The target is the MmyB-like transcription regulator ligand binding domain-containing protein from Microbacterium sp. 1.5R.

Target sequence: MHAAIPALPEHDPAVVLTSRLDVVHANRRWSALHEPLIEDRNIARMVFLDPLASRFFVHRRHEQSDVVAALNDAASDAARRAEMQSLVEDLDAGNPDFRRLYAGPGLRPLRRDRYIVRHPQIGPLRFVRRTRQVGPYLLRVCTPTSETDRSLALLDLL

Starting nanobody, numbered sequentially along the chain: QVQLQESGGGLVQPGGSLRLSCAASGSGVNIKNIGWYRQDPGKGRELVALIKSGGETGYAGSVKGRFTISRDNAKNTVYLEMSSLKPEDTAVYYCNAAGRDARGIYVNFWGQGTQVTVSS

Co-folded model of the target and the binder:
């Protein structure tokens, strides 16, 4: 059973994710923004396991909490939990903060629109991030703040 | 490990020209791009010009048309030709090389900087 993959905007960095946060499709600017990371096929791996995560994510603890809440939402039944088992095992083995957060109540902050990263060559980049469910997918769009918009063009060079 | 050595800075009058050089040495890194950055006292470093391994270049708006980045692969050296220099171009200029090591992990390297002073 295949649902249509949502279209991505051209300007703002954007990505289509599965419910377990696997990257299905990303536009050029999203890929360029995250290119310094090696765990670039799954947001949870990116936030918990990437060797650059602590330098790249300005609010890494917030990103970790959002990921755990999203994974708990995705594990709504036994079949979904089975699909996630290898990911959860890898995260648990690779980062002790994951085990602690995932074993807890898994609560997500109600509103977290800010996405702030420190790109190793461009510096701080600030976005308003919105995530929307589209069928079985999540569509995530990172709209740059006015000061970030000028720096976003530098990503096209990378 | 990559080492970068900048040279070519100095004192120059407004309207003058300088050429900065960034000589790269070392191994174990697949370099994707080399860039020039500058830092005013009390401020962060700002990307000035970038050259990718494929030869594409880009410039900050404040220097476009006045600065040219280029590469000599035989000498493993990147140049920044600066012309029509203004007092606001006064800064320490840093070379940066970015790429991935043998494990695929993103790395970058900085030189120690070279001072450019445009007399007022």
């Amino acid at each position: 059973m295949h649902a249509a993959i949502p279209a991505l905007p051209e300007h703002d960095p954007a990505v289509v994710l599965t419910s377990r946060l696997d990257v299905v499709h990303a536009n050029r600017r999203w890929s360029a923004l995250h290119e310094p990371l090696i765990e670039d096929r799954n947001i949870a791996r990116m936030v918990f396991l990437d060797p650059l995560a602590s330098r790249f994510f300005v609010h890494r603890r917030h990103e970790q909490s959002d990921v755990v809440a999203a994974l708990n939402d995705a594990a709504s039944d036994a079949a979904r939990r089975a699909e996630m088992q290898s990911l959860v095992e890898d995260l648990d083995a690779g980062n002790p903060d994951f085990r602690r957060l995932y074993a807890g109540p898994g609560l997500r902050p109600l509103r977290r629109d800010r996405y702030i990263v420190r790109h190793p060559q461009i510096g701080p980049l600030r976005f308003v991030r919105r995530t929307r469910q589209v069928g079985p997918y999540l569509l995530r769009v990172c709209t740059p703040t006015s000061e970030t918009d000028r720096s976003l063009a530098l990503l096209d060079l990378l | 490990q990559v080492q970068l050595q900048e040279s070519g800075g100095g004192l120059v009058q407004p309207g003058g020209s300088l050429r900065l050089s960034c000589a790269a040495s070392g191994s174990g890194v697949n370099i994707k791009n080399i860039g020039w950055y500058r830092q005013d006292p009390g401020k962060g470093r700002e990307l000035v010009a970038l050259i990718k391994s494929g030869g594409e270049t880009g410039y900050a708006g404040s220097v476009k048309g006045r600065f040219t980045i280029s590469r000599d692969n035989a000498k493993n050296t990147v140049y920044l030709e600066m012309s029509s220099l203004k007092p606001e171009d006064t800064a320490v200029y840093y070379c940066n090389a970015a790429g991935r090591d043998a494990r695929g992990i993103y790395v970058n390297f900085w030189g120690q900087g070279t001072q450019v002073t445009v007399s007022s």

The structures and binding effects described here are computed predictions, not experimental findings.

## G104R in CDR3

Is the G104R candidate worse at binding the target than the starting nanobody? No, it is predicted to be better. Both glycine and arginine only graze the target's I38, so the contacts don't explain the gain. This candidate becomes the template, the best design so far, on which further substitutions are made.

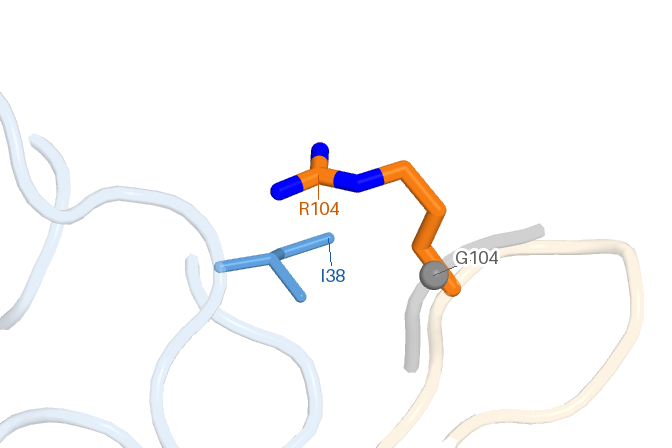
G104R beside the target's I38, with the old side chain in gray, the new one in orange and target residues in blue. The close-ups each come from a single predicted structure, whose polar contacts are dashed; some don't hold up in repeat predictions, and the text doesn't count them.

## N33T+G58F in CDR1 and CDR2

If the template acquires N33T+G58F, which way does predicted binding move? Sharply downward. Threonine keeps asparagine's hydrogen bond to the target's Q121, and phenylalanine rests against the target's L154 and L157, where glycine hardly reached L157. Elsewhere, the binder loses hydrogen bonds from Y37 to Q121 and from K52 to the target's L158 backbone. The ring may nudge the binder out of position, though either substitution could be responsible.

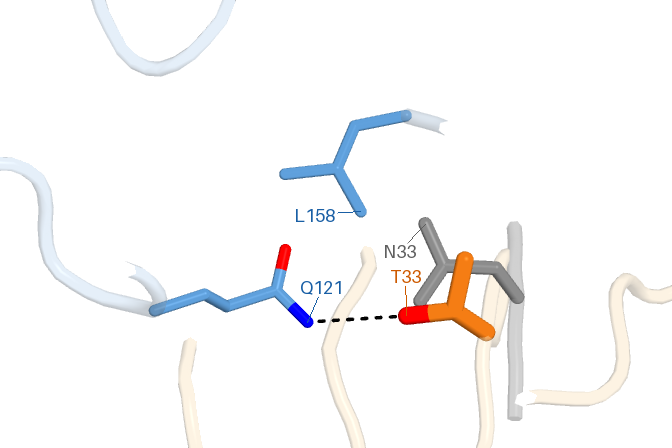
N33T with the target's Q121 and L158.

## A98L in CDR3

Is binding lost with A98L? Yes, predicted binding declines steeply. Alanine sits against the target's Q121, and leucine may be too large for that space. No reliable bound structure emerges to check this.

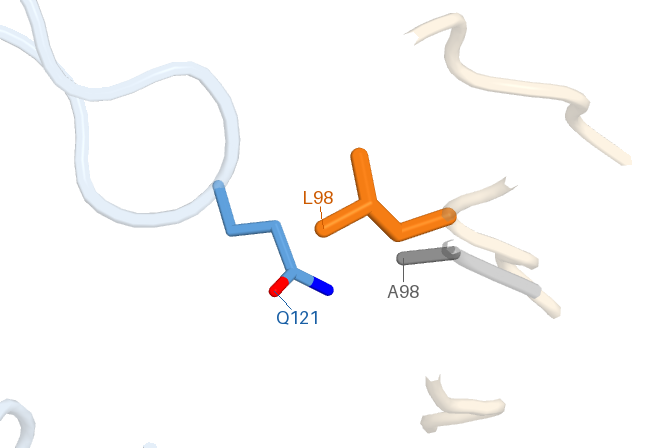
A98L beside the target's Q121.

## R100I+R104W in CDR3

Does R100I+R104W sacrifice binding strength? Yes, a great deal of predicted strength. The binder's R100 forms a salt bridge with the target's E35 and a hydrogen bond to its backbone, while R104 only brushes I38. Hydrophobic replacements remove both positive charges, but the candidate cannot be placed confidently, and their separate effects are unclear.

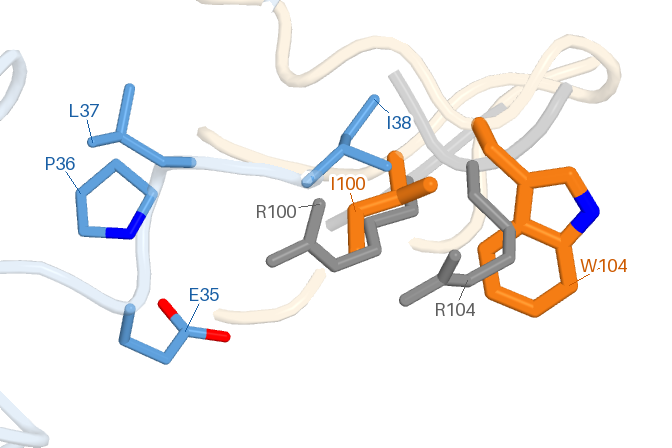
R100I+R104W with the target's E35, P36, L37 and I38.

## R100F in CDR3

Is the R100F candidate worse at binding than the template? Yes, it is predicted to be far worse. The bound arrangement is again uncertain, but R104 is intact, so replacing R100 is damaging by itself. A likely reason is that phenylalanine's ring offers the target's E35 neither a charge nor a hydrogen bond donor.

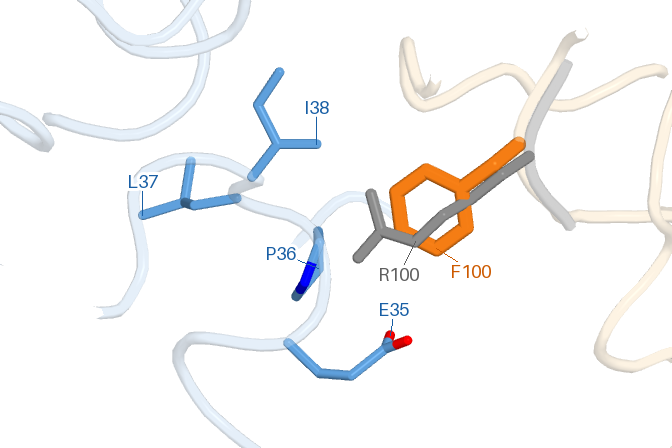
R100F with the target's E35, P36, L37 and I38.

## A98G+N108L in CDR3

Suppose the template takes on A98G+N108L: where does binding go? Downward, in the prediction. Glycine gives up most of alanine's contact with the target's Q121, while leucine settles against P120 and Q121, where asparagine only skimmed P120. The binder's K52 gains contact with the target's L157, but its Y37 and N96 lose their hydrogen bonds to Q121. Nonpolar contact may be a poor trade around a glutamine.

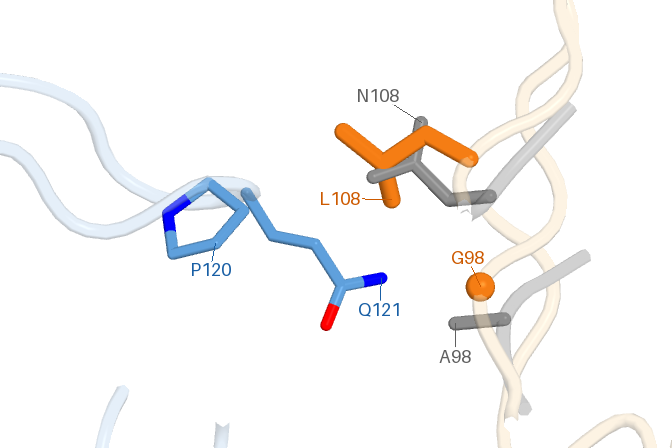
A98G+N108L with the target's P120 and Q121.

## R104K in CDR3

Is binding lost with R104K? No, it is predicted to be preserved. Lysine keeps the positive charge and the glancing contact with the target's I38, so either basic residue seems to serve. A salt bridge appears between the binder's K32 and the target's E35 without clear benefit, and the template keeps R104.

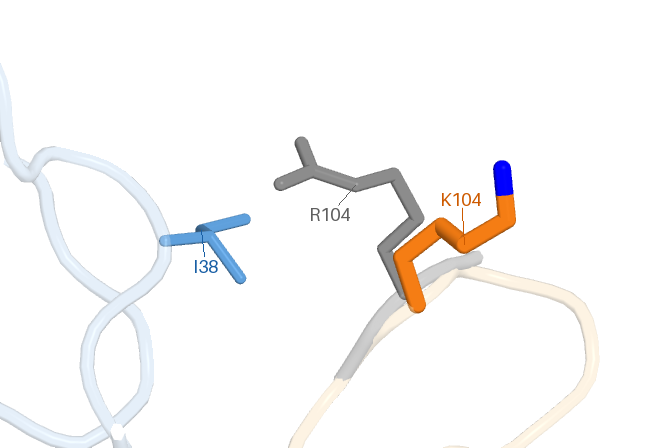
R104K beside the target's I38.

## R100Y in CDR3

Does R100Y sacrifice binding strength? Yes, modelled strength falls a long way. Tyrosine keeps the hydrogen bond to the target's E35 backbone, makes a neutral one to its side chain and leans on I38. The salt bridge is gone, however. Together with R100F, this suggests that charge matters more here than added packing.

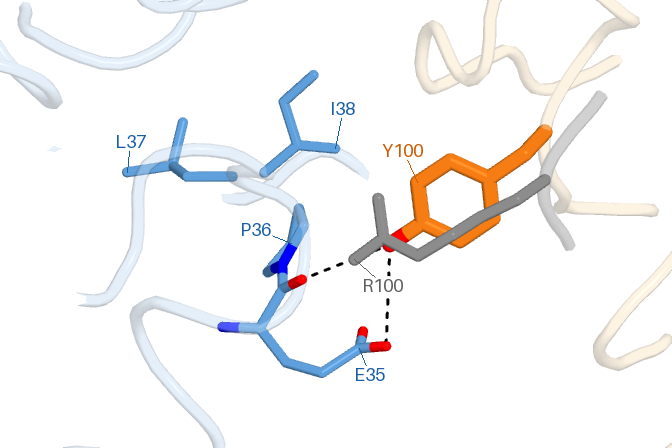
R100Y with the target's E35, P36, L37 and I38.

## N33G in CDR1

Is the N33G candidate a worse binder than the template? Yes, it is predicted to be worse. Removing the side chain removes its hydrogen bond to the target's Q121, and the binder's Y37 and N96 lose theirs too. The binder's K52 is no longer close to the target's like-charged R28, but that relief apparently doesn't compensate.

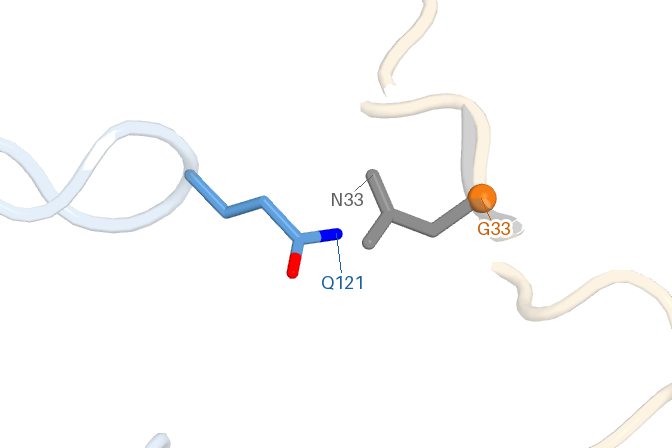
N33G near the target's Q121, with the old binder laid onto the new pose.

## Y59H+I105L in CDR2 and CDR3

If the template picks up Y59H+I105L, which way does binding move? Probably nowhere, as the prediction stays flat. Position 59 swaps a faint contact with the target's L157 for one with L154, and position 105 shifts from the target's P51 to I38. One hydrophobic contact seems to stand in for another, and the template is unchanged.

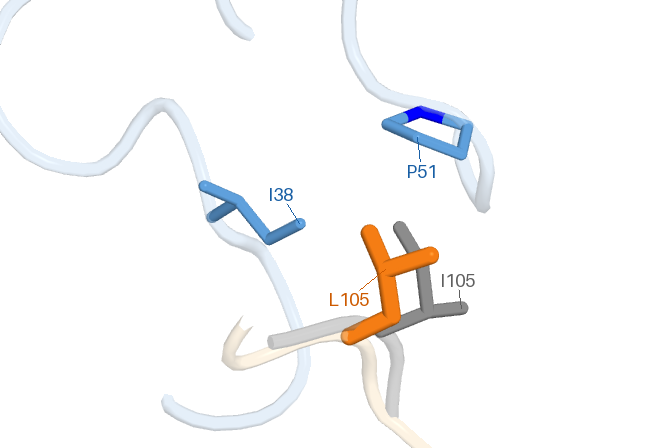
I105L with the target's I38 and P51.

## N33M+Y106S in CDR1 and CDR3

Is binding lost with N33M+Y106S? Yes, predicted binding declines. The binder's Y106 lies across the target's P36, P120 and Q121 and hydrogen-bonds to Q121, whereas serine reaches only P36, touching it and bonding to its backbone. Methionine trades N33's hydrogen bond for packing against the target's Q121 and L158.

The binder's Y37 and N96 also lose their bonds to Q121, although N108 gains one and I105 meets the target's L52. Less aromatic packing and a thinner polar network may both contribute.

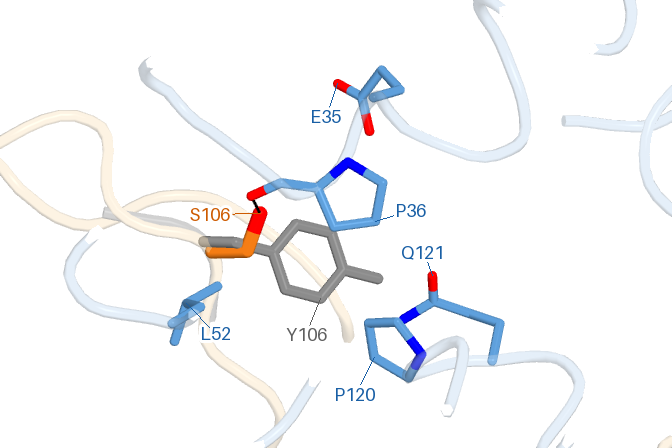
Y106S with the target's E35, P36, L52, P120 and Q121.

## N33Q+L50I in CDR1 and CDR2

Does N33Q+L50I sacrifice binding strength? Yes, computed strength drops. Glutamine preserves the hydrogen bond to the target's Q121. Leucine at 50 contacts the target's L157 and L158, but isoleucine, which branches closer to the backbone, retains only L157. That could explain the drop, though so could a poorer fit of the longer glutamine.

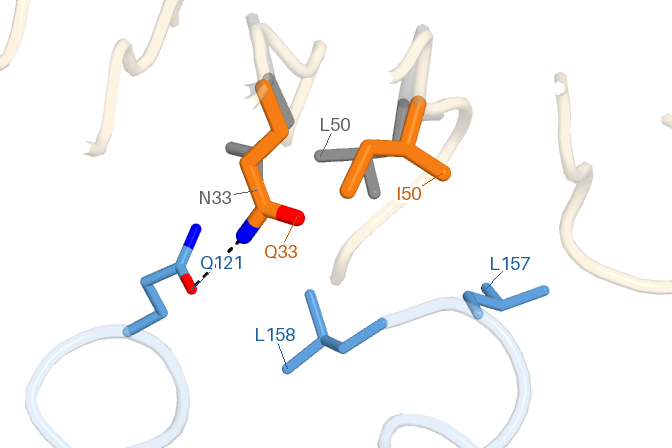
N33Q+L50I with the target's Q121, L157 and L158.

## Y59F in CDR2

Is the Y59F candidate worse at binding than the template? No, it is predicted to be equivalent. Either ring only skims the target's L157, so the hydroxyl appears dispensable. The salt bridge from the binder's K32 to the target's E35 shows up again with no evident payoff, and Y59 stays.

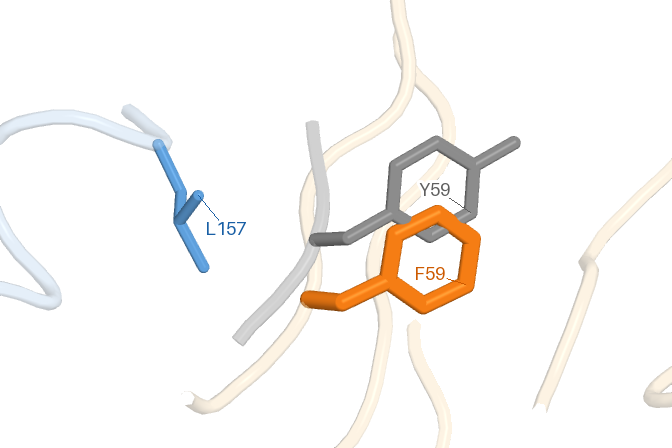
Y59F beside the target's L157.

## N33K+G58A in CDR1 and CDR2

Were the template to acquire N33K+G58A, which way would binding move? Upward, according to the prediction, and both substitutions join G104R in the template. Lysine exchanges the hydrogen bond to the target's Q121 for a salt bridge with E35, while alanine's methyl turns a marginal contact with the target's L157 into packing.

The binder's arginines rearrange as well: R100 gives up its salt bridge with E35 and lies against the target's E39, and R104 forms a salt bridge with E39. The binder's N96 gains packing against Q121, Y37 loses its hydrogen bond there, and K52 loses packing against L158. Broader charge pairing and a snugger hydrophobic fit plausibly outweigh the losses, but neither substitution can be credited alone.

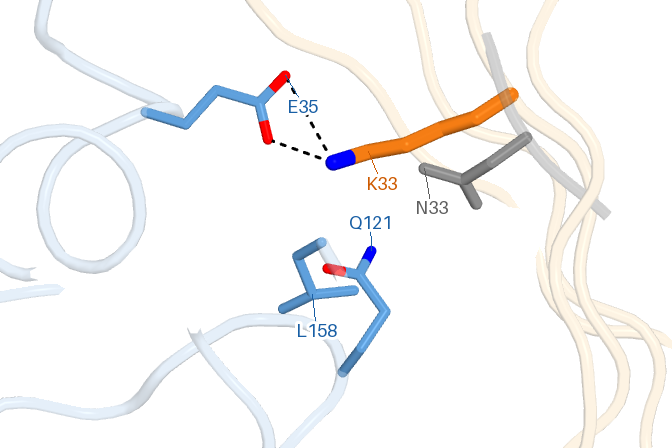
N33K with the target's E35, Q121 and L158.

## I105W in CDR3

Is binding lost with I105W? Yes, predicted binding falls heavily. Tryptophan rests on the target's P51 as isoleucine does, but the salt bridge from the binder's R104 to E39 disappears. Since leucine was tolerated here in an earlier pair, the larger ring may be disturbing the loop.

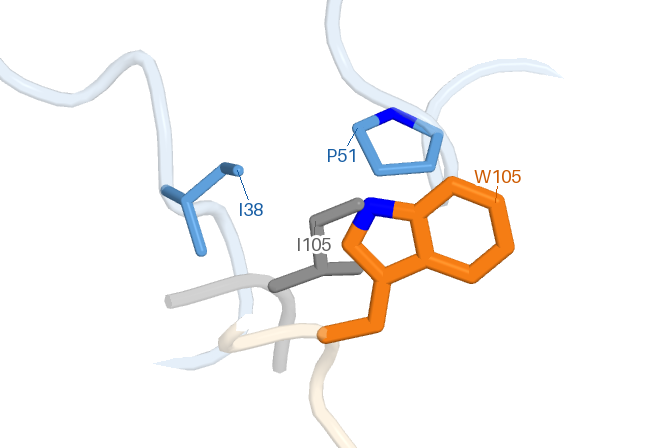
I105W with the target's I38 and P51.

## A98S in CDR3

Does A98S sacrifice binding strength? No, predicted strength improves, and the substitution is kept. In this template alanine only grazes the target's Q121, and serine does the same. A small polar residue may suit these surroundings, but its direct contacts don't account for the gain.

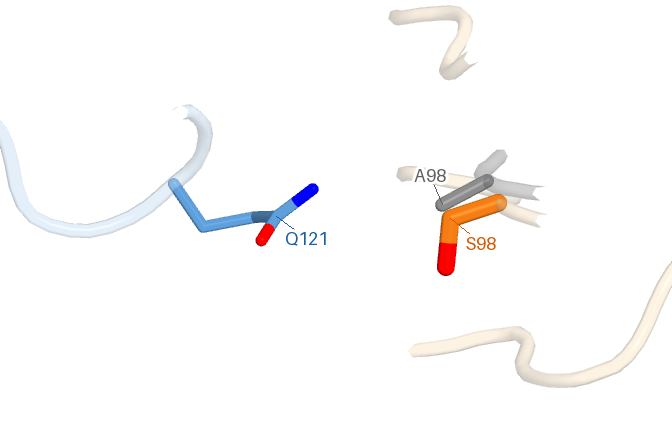
A98S beside the target's Q121.

## What this target wants

The best design overall carries N33K+G58A+A98S+G104R. It is predicted to bind far better than the starting nanobody, and its interface is modelled with confidence.

Final sequence: QVQLQESGGGLVQPGGSLRLSCAASGSGVNIKKIGWYRQDPGKGRELVALIKSGGETAYAGSVKGRFTISRDNAKNTVYLEMSSLKPEDTAVYYCNASGRDARRIYVNFWGQGTQVTVSS

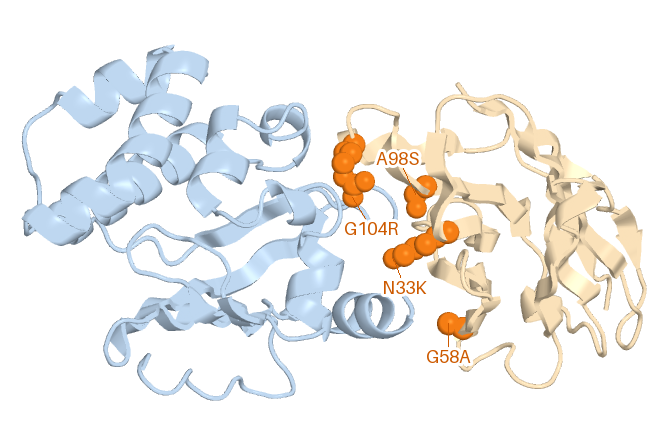
The final complex, with the target in pale blue, the binder in pale orange and side chains that differ from the start as orange spheres.

The predictions favor positive charge facing the target's E35 and E39. In the final model, the binder's K33 pairs with E35, while R100 and R104 pair with E39, and R100 also bonds to the E35 backbone. Every hydrophobic or aromatic replacement tried for R100 fares far worse. Lysine matches arginine at 104, at least in an earlier template.

Around the target's Q121, they favor polar and aromatic partners. The binder's N96, Y106 and N108 supply hydrogen bonds, and Y37 and W110 pack alongside, with Y106 also covering the target's E35, P36, L52 and P120. Nearby, position 98 does best with serine and poorly with the larger leucine.

Against the target's L157 and L158, they favor aliphatic side chains, namely the binder's L47, L50 and A58, with K52 bonding to the L158 backbone. The binder's I105 provides similar nonpolar contact with the target's P51. The predictions argue against extra bulk at these spots: tryptophan at 105 fares far worse, as does the pair that puts phenylalanine at 58.